# Side-chain changes in a minibinder against a CRISPR-associated protein

The starting design is a 64-residue minibinder that lays one strand alongside a strand of its target and rests two helices on the neighbouring surface. The target is a CRISPR-associated protein from Saprospirales, or possibly one domain of it. Every structure and binding outcome described here is computed rather than measured.

Target sequence: MLLNLTNHPSPRWSDKQLAAANDQFGGVQDLPFPNIPSGATTEEVDALAEEYLQKVTEAAPAAVLLQGEFTFVYALTARLQAQGVAVVVGTSERNVEERDGKKIVQFDFVQFRAYPSTSKQKAST

Starting binder sequence: QEYILRLTPGQSDTLLEDQADQFTPEQLEAIRRARASGGLLPMSEFFPEADDDNVDEFYRRFLQ

In silico complex, binder last:
């Protein structure tokens, strides 16, 4: 299954995004993305990433969809890849309509794309 | 340039029900009005000067 660690819970997903998750990963489980206070230190973010690594490990997913505050995402991605867990993001097409001096923007899901992993290369040497 | 983010019903519900603590009461009311009127959310409610970058960041942070 795909572990959805984002601010966009799977009941709110489009049919296309749900179908892609079912086809690629056999289903979806939600894990709410934590609030990262703007005043949090690097050490606090790093500690939170360690906490969430344990939660992900308990769920034993095939992949983690991980999107949100950049520093937490980086810290947790590094940990997940070190353990051989795939990390993906949702890609979207940006569609724009210009009408009456307004720029109307809409985003439509395209695919799940994995971060390239470098940890396997290090482990094999 | 005035920026509008067109929300699906699911995206509107995400902001109002799953992300409500990230927004001021005024911002939540703007999202409710957008949901009631075709999903058209004025991005000036969130950014003094909305642009391509901050609109895209809003999507990535809350709706992706």
């Amino acid at each position: 299954m795909l572990l959805n660690l984002t601010n966009h819970p799977s009941p709110r997903w489009s049919d296309k995004q749900l179908a892609a998750a079912n086809d690629q990963f056999g289903g979806v489980q939600d894990l709410p993305f934590p609030n990262i206070p703007s005043g949090a230190t690097t050490e606090e973010v790093d500690a939170l990433a360690e906490e969430y690594l344990q939660k992900v490990t308990e769920a034993a997913p095939a992949a983690v969809l991980l999107q949100g505050e950049f520093t937490f995402v980086y810290a947790l991605t590094a940990r997940l890849q070190a353990q051989g867990v795939a990390v993906v993001v949702g890609t979207s097409e940006r569609n724009v309509e210009e009408r009456d001096g307004k720029k109307i923007v809409q985003f439509d899901f395209v695919q799940f794309r994995a971060y390239p992993s470098t940890s396997k290369q290090k482990a094999s040497t | 340039q005035e920026y509008i983010l067109r929300l699906t019903p699911g995206q509107s519900d995400t902001l109002l029900e799953d992300q409500a603590d990230q927004f001021t009461p005024e911002q939540l009311e703007a999202i409710r009005r957008a949901r009631a009127s075709g999903g058209l959310l004025p991005m000036s409610e969130f950014f003094p000067e909305a642009d391509d970058d901050n609109v895209d960041e809003f999507y990535r942070r809350f709706l992706q």

Binder residues Glu2, Ile4 and Arg6 form backbone hydrogen bonds with target Lys103 and Val105. The binder's first helix covers target His8, Pro9 and Arg12, while its third helix meets target Ser92, Arg94 and Phe107.

Each step makes one mutation in the binder and compares the result with the baseline, the best design so far.

## Step 1: Position 56

Glutamate in place of Asp56 is predicted to be neutral, so the baseline stands. From the third helix, either acid forms a salt bridge with target Arg94 and touches target Phe107. The longer side chain loses some packing against Arg94, but keeping the charge pair appears sufficient.

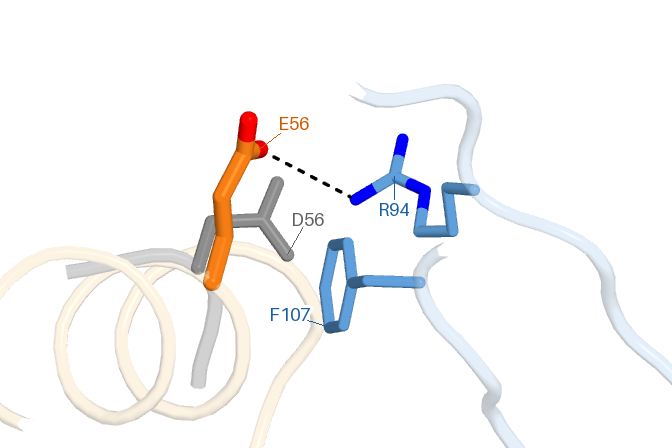
Glutamate (new, orange) in place of Asp56 (old, gray), with target Arg94 and Phe107 (blue). Throughout, dashed lines are the polar contacts of just the one model drawn; the discussion ignores those that don't recur across predictions.

## Step 2: Position 59

With leucine in place of Tyr59, the modelled interaction gets weaker. This third-helix tyrosine lies against target Ser92 and Phe107 and hydrogen bonds to the serine. Leucine reaches only Phe107, which also loses contact with binder Leu5 and Asp56. A hydrophobic side chain alone seems unable to replace a ring bearing a hydroxyl.

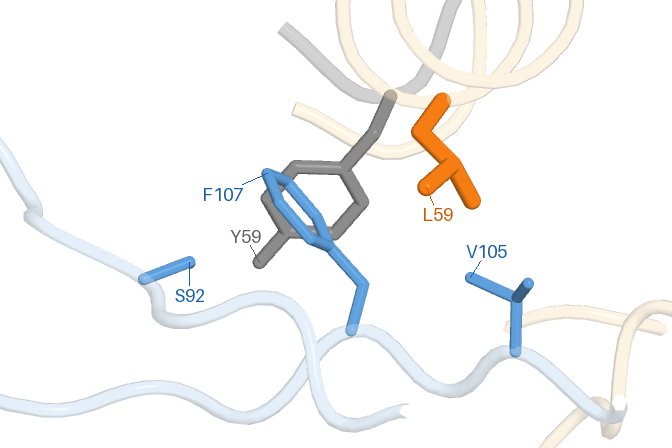
Leucine in place of Tyr59, with target Ser92, Val105 and Phe107.

## Step 3: Position 64

Isoleucine in place of Gln64 leaves predicted binding about the same and is not adopted. The glutamine, at the binder's C-terminus, hydrogen bonds to the backbone of target Gly90, whereas isoleucine only grazes target His8 and Gln67. A new hydrogen bond from binder Gln1 to the backbone of target Gly101 may offset the loss.

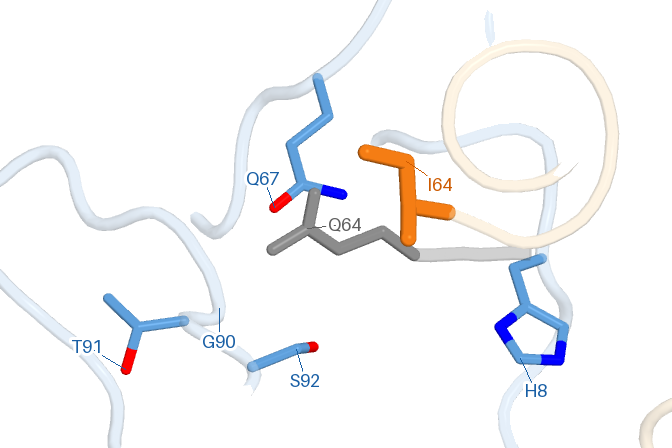
Isoleucine in place of Gln64, with target His8, Gln67 and Gly90.

## Step 4: Position 1

Isoleucine in place of Gln1 is neutral in the prediction, and glutamine stays. Both N-terminal residues rest against target Lys103. Binder Glu2 gains a backbone hydrogen bond with target Gly101, without evident benefit.

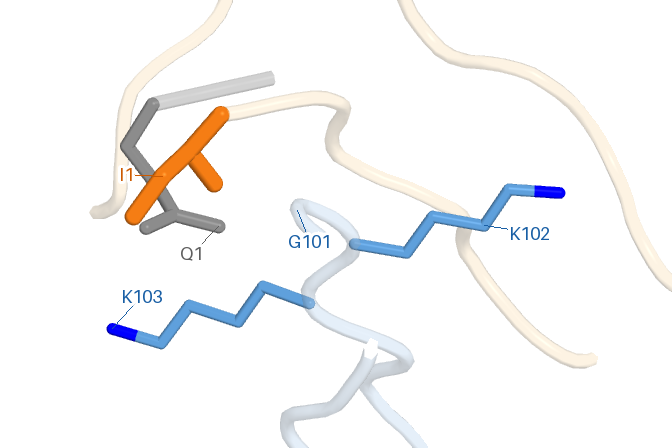
Isoleucine in place of Gln1, with target Gly101, Lys102 and Lys103.

## Step 5: Position 53

Glutamine in place of Asp53 is predicted to be beneficial and enters the baseline. Neither residue keeps a lasting contact with the target, so contacts do not explain the gain. Removing a charge from this acidic stretch of the third helix may ease repulsion within the binder.

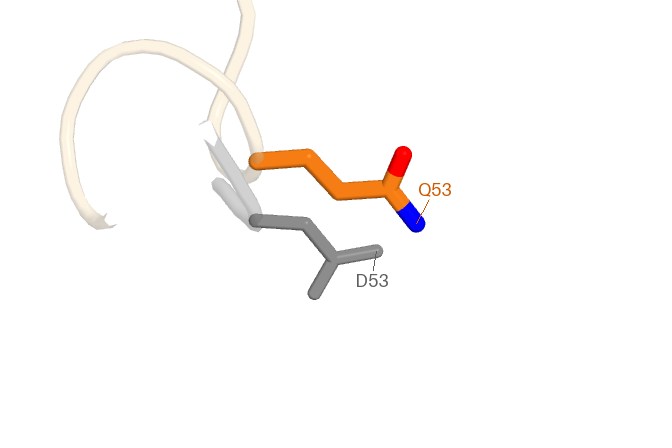
Glutamine in place of Asp53, with no target residue near enough to draw.

## Step 6: Position 59

Aspartate in place of Tyr59 makes the modelled interaction much weaker. Like leucine, it touches target Phe107 but gives up target Ser92. Binder Gln64 bonds to that serine instead, abandoning its hydrogen bonds with target Gln67 and Gly90. The penalty probably exceeds leucine's because aspartate also puts a charge against a hydrophobic ring.

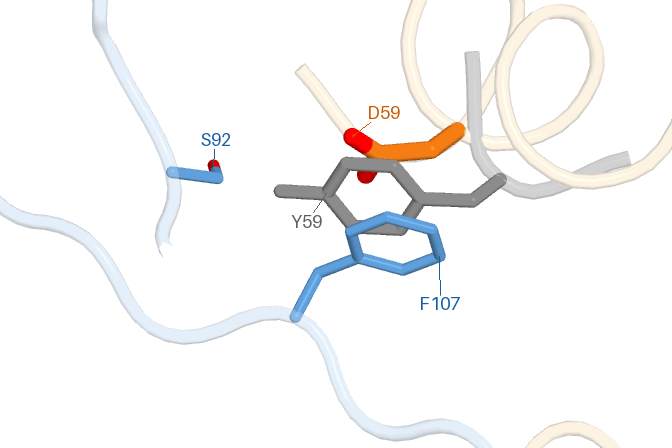
Aspartate in place of Tyr59, with target Ser92 and Phe107.

## Step 7: Position 18

Tyrosine in place of Asp18 has a neutral predicted effect and is not carried forward. In the first helix, aspartate leans on target Pro9 and forms a salt bridge with target Arg12. Tyrosine keeps only the proline contact. Aromatic rings stack well on proline, which may compensate for the missing charge pair.

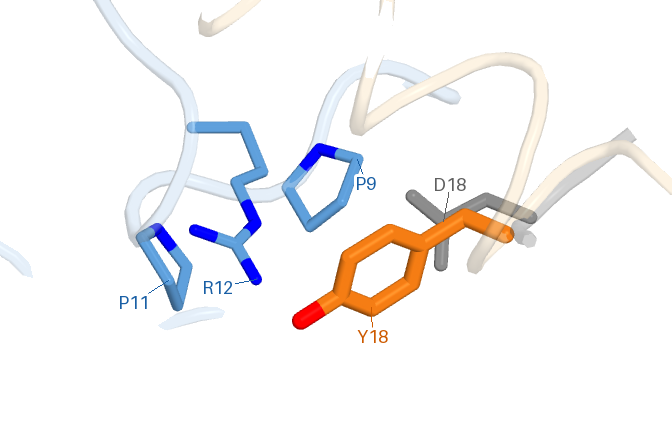
Tyrosine in place of Asp18, with target Pro9, Pro11 and Arg12.

## Step 8: Position 22

With histidine in place of Gln22, the modelled interaction gets stronger, and His22 joins Gln53 in the baseline. This first-helix position has no persistent target contact before or after. Elsewhere, binder Gln19 settles against target Asn7, binder Arg61 gains a backbone hydrogen bond to that asparagine, and binder Gln64 packs against target Gln67. The benefit therefore looks indirect.

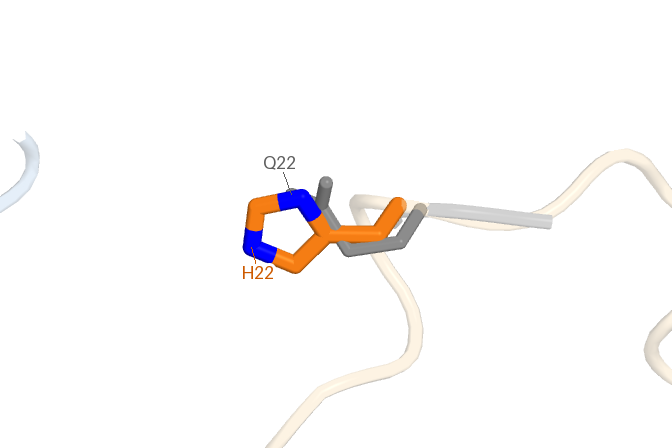
Histidine in place of Gln22, with no target residue near enough to draw.

## Step 9: Position 18

Tryptophan in place of Asp18 is predicted to be deleterious. It keeps target Pro9 and reaches target Pro32, but loses the salt bridge with target Arg12. Tyrosine loses that bridge without penalty on an earlier baseline, so a likelier cause is that binder Gln19 and Arg61 now lose hold of target Asn7, perhaps because of the bulkier ring.

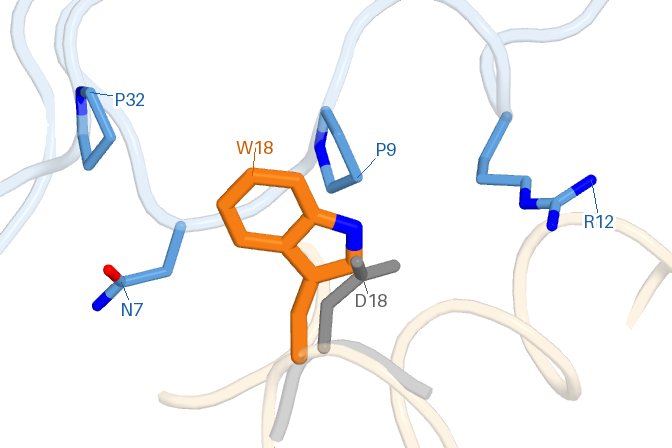
Tryptophan in place of Asp18, with target Asn7, Pro9, Arg12 and Pro32.

## Step 10: Position 64

Leucine in place of Gln64 weakens the modelled interaction. Leucine still lies against target Gln67, but the hydrogen bonds with that residue and the backbone of target Gly90 disappear. Isoleucine's neutral result in step 3 may reflect its different shape, or the fact that glutamine is less engaged in that earlier baseline and has less to lose.

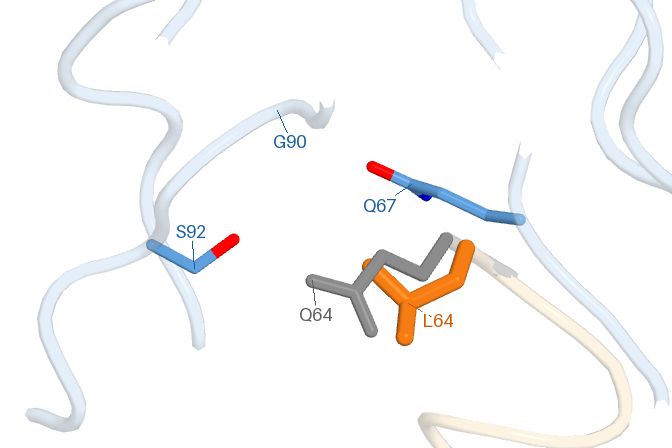
Leucine in place of Gln64, with target Gln67, Gly90 and Ser92.

## Step 11: Position 62

Aspartate in place of Phe62 is predicted to be strongly deleterious. This third-helix phenylalanine only brushes target Asn7, and aspartate holds no stable contact. Binder Thr14 also loses its hydrogen bond to target His8. These changes seem small for so large an effect, suggesting that the ring supports the binder's own fold, where a charge would fit poorly.

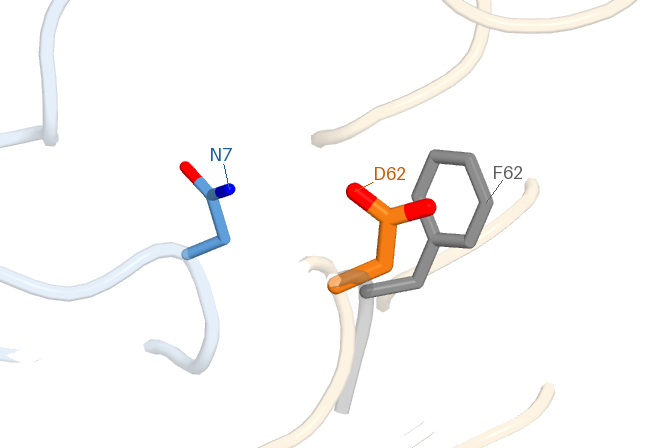
Aspartate in place of Phe62, with target Asn7.

## Step 12: Position 63

With asparagine in place of Leu63, predicted binding declines. At the end of the third helix, a backbone hydrogen bond to target His8 gives way to a glancing contact, and binder Tyr59 loses its packing against target Ser92. Binder Leu5 and Val55 gain contact with target Val105, apparently without making up the difference. Asparagine favors helices less than leucine and may unsettle this segment.

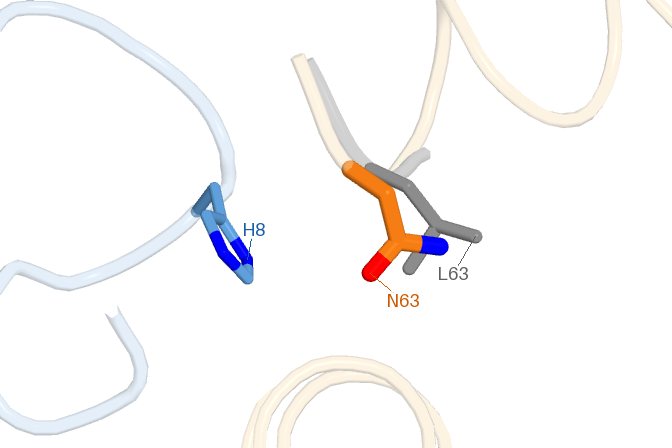
Asparagine in place of Leu63, with target His8.

## Step 13: Position 6

Tyrosine in place of Arg6 is deleterious in the prediction. This strand position retains its backbone pairing with target Val105 and its contact with target Gln106. It loses the salt bridge with target Glu97 and the packing against target Ile104. Those interactions seem to outweigh any repulsion between the arginine and nearby target Arg99.

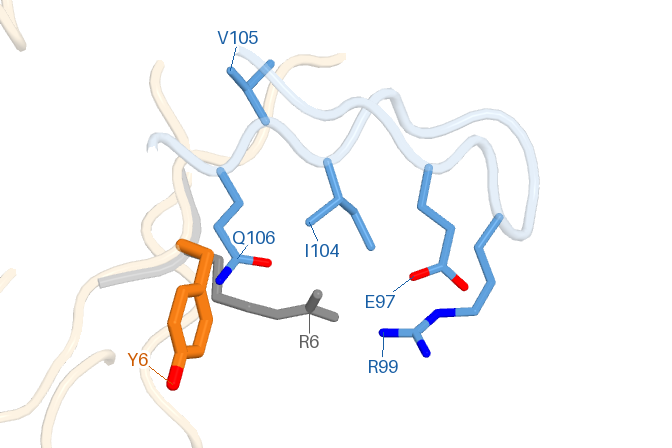
Tyrosine in place of Arg6, with target Glu97, Arg99, Ile104, Val105 and Gln106.

## Step 14: Position 21

Glutamate in place of Asp21 strengthens the modelled interaction and is added to the baseline. Neither acid contacts the target consistently, leaving the cause uncertain. Glutamate is the better helix former and may steady the first helix without changing its charge.

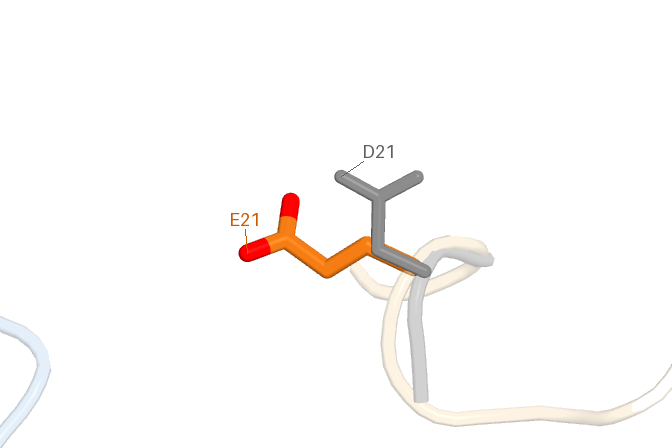
Glutamate in place of Asp21, with no target residue near enough to draw.

## Step 15: Position 61

Lysine in place of Arg61 is predicted to be deleterious. This third-helix position stays positive, but its backbone hydrogen bond to target Asn7 fades to a faint contact. Gains between binder Val55 and target Val105, and between binder Leu63 and target His8, do not appear to compensate. Arginine may help hold the local backbone in position.

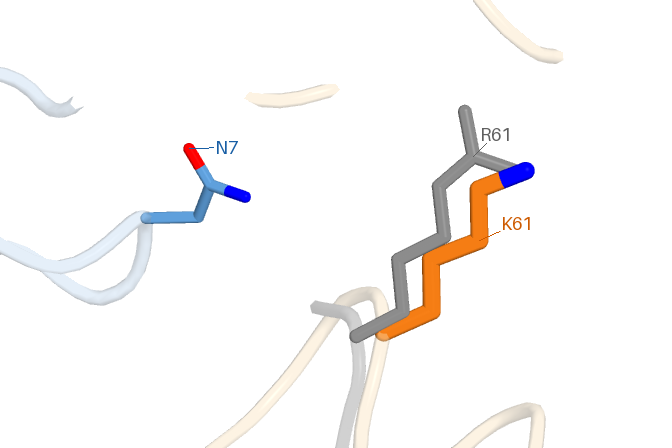
Lysine in place of Arg61, with target Asn7.

## Step 16: Position 1

With valine in place of Gln1, the modelled interaction gets far weaker. Valine keeps target Lys103 and adds target Lys102, while binder Glu2 bonds to target Gly101, as it does with isoleucine. Binder Gln19 loses its packing against target Asn7. Since the similar isoleucine is neutral on the starting baseline, the contacts do not readily explain so steep a drop.

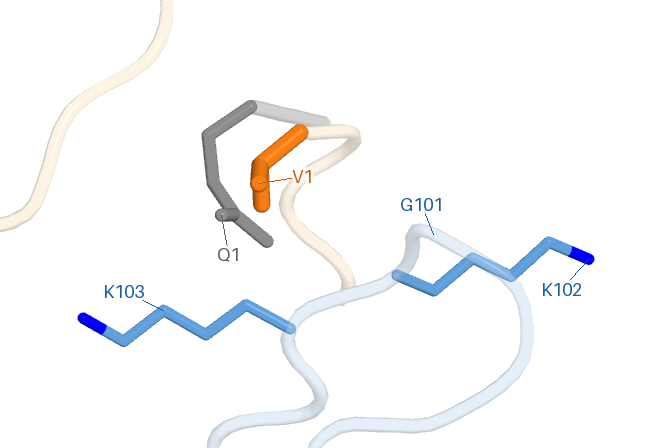
Valine in place of Gln1, with target Gly101, Lys102 and Lys103.

## The resulting design

The best variant in the series carries glutamate in place of Asp21, histidine in place of Gln22 and glutamine in place of Asp53. It is predicted to bind far better than the starting design, with a confidently modelled interface.

Final binder sequence: QEYILRLTPGQSDTLLEDQAEHFTPEQLEAIRRARASGGLLPMSEFFPEADDQNVDEFYRRFLQ

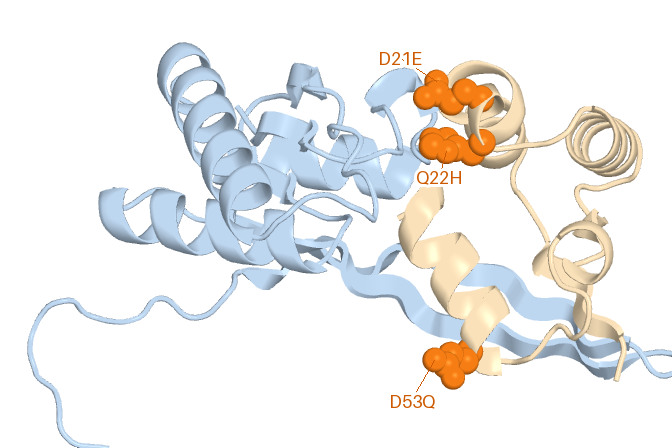
The final complex, with the target pale blue, the binder pale orange and the side chains that differ from the start as orange spheres.

## What this target wants from a binder

The predictions favor a binder strand, at positions 2 to 6, paired with target Lys103 and Val105, with arginine at position 6 reaching target Glu97. They favor tyrosine at binder position 59, combining ring packing on target Phe107 with a hydrogen bond to target Ser92. Acids at binder positions 52 and 56 meet target Arg94, and either acid serves at 56.

Around target Asn7, His8, Pro9 and Arg12, the preferred binder keeps Thr14, Asp18, Gln19 and Arg61, although tyrosine is tolerated at 18. It also retains hydrophobic Phe62 and Leu63 and a hydrogen-bonding Gln64. Binder Glu21, His22 and Gln53 are favored without lasting target contacts, so positions outside the interface deserve attention too.

The predictions argue most strongly against aspartate at binder position 59 or 62 and valine at position 1. They also disfavor tyrosine at 6, tryptophan at 18, leucine at 59, lysine at 61, asparagine at 63 and leucine at 64.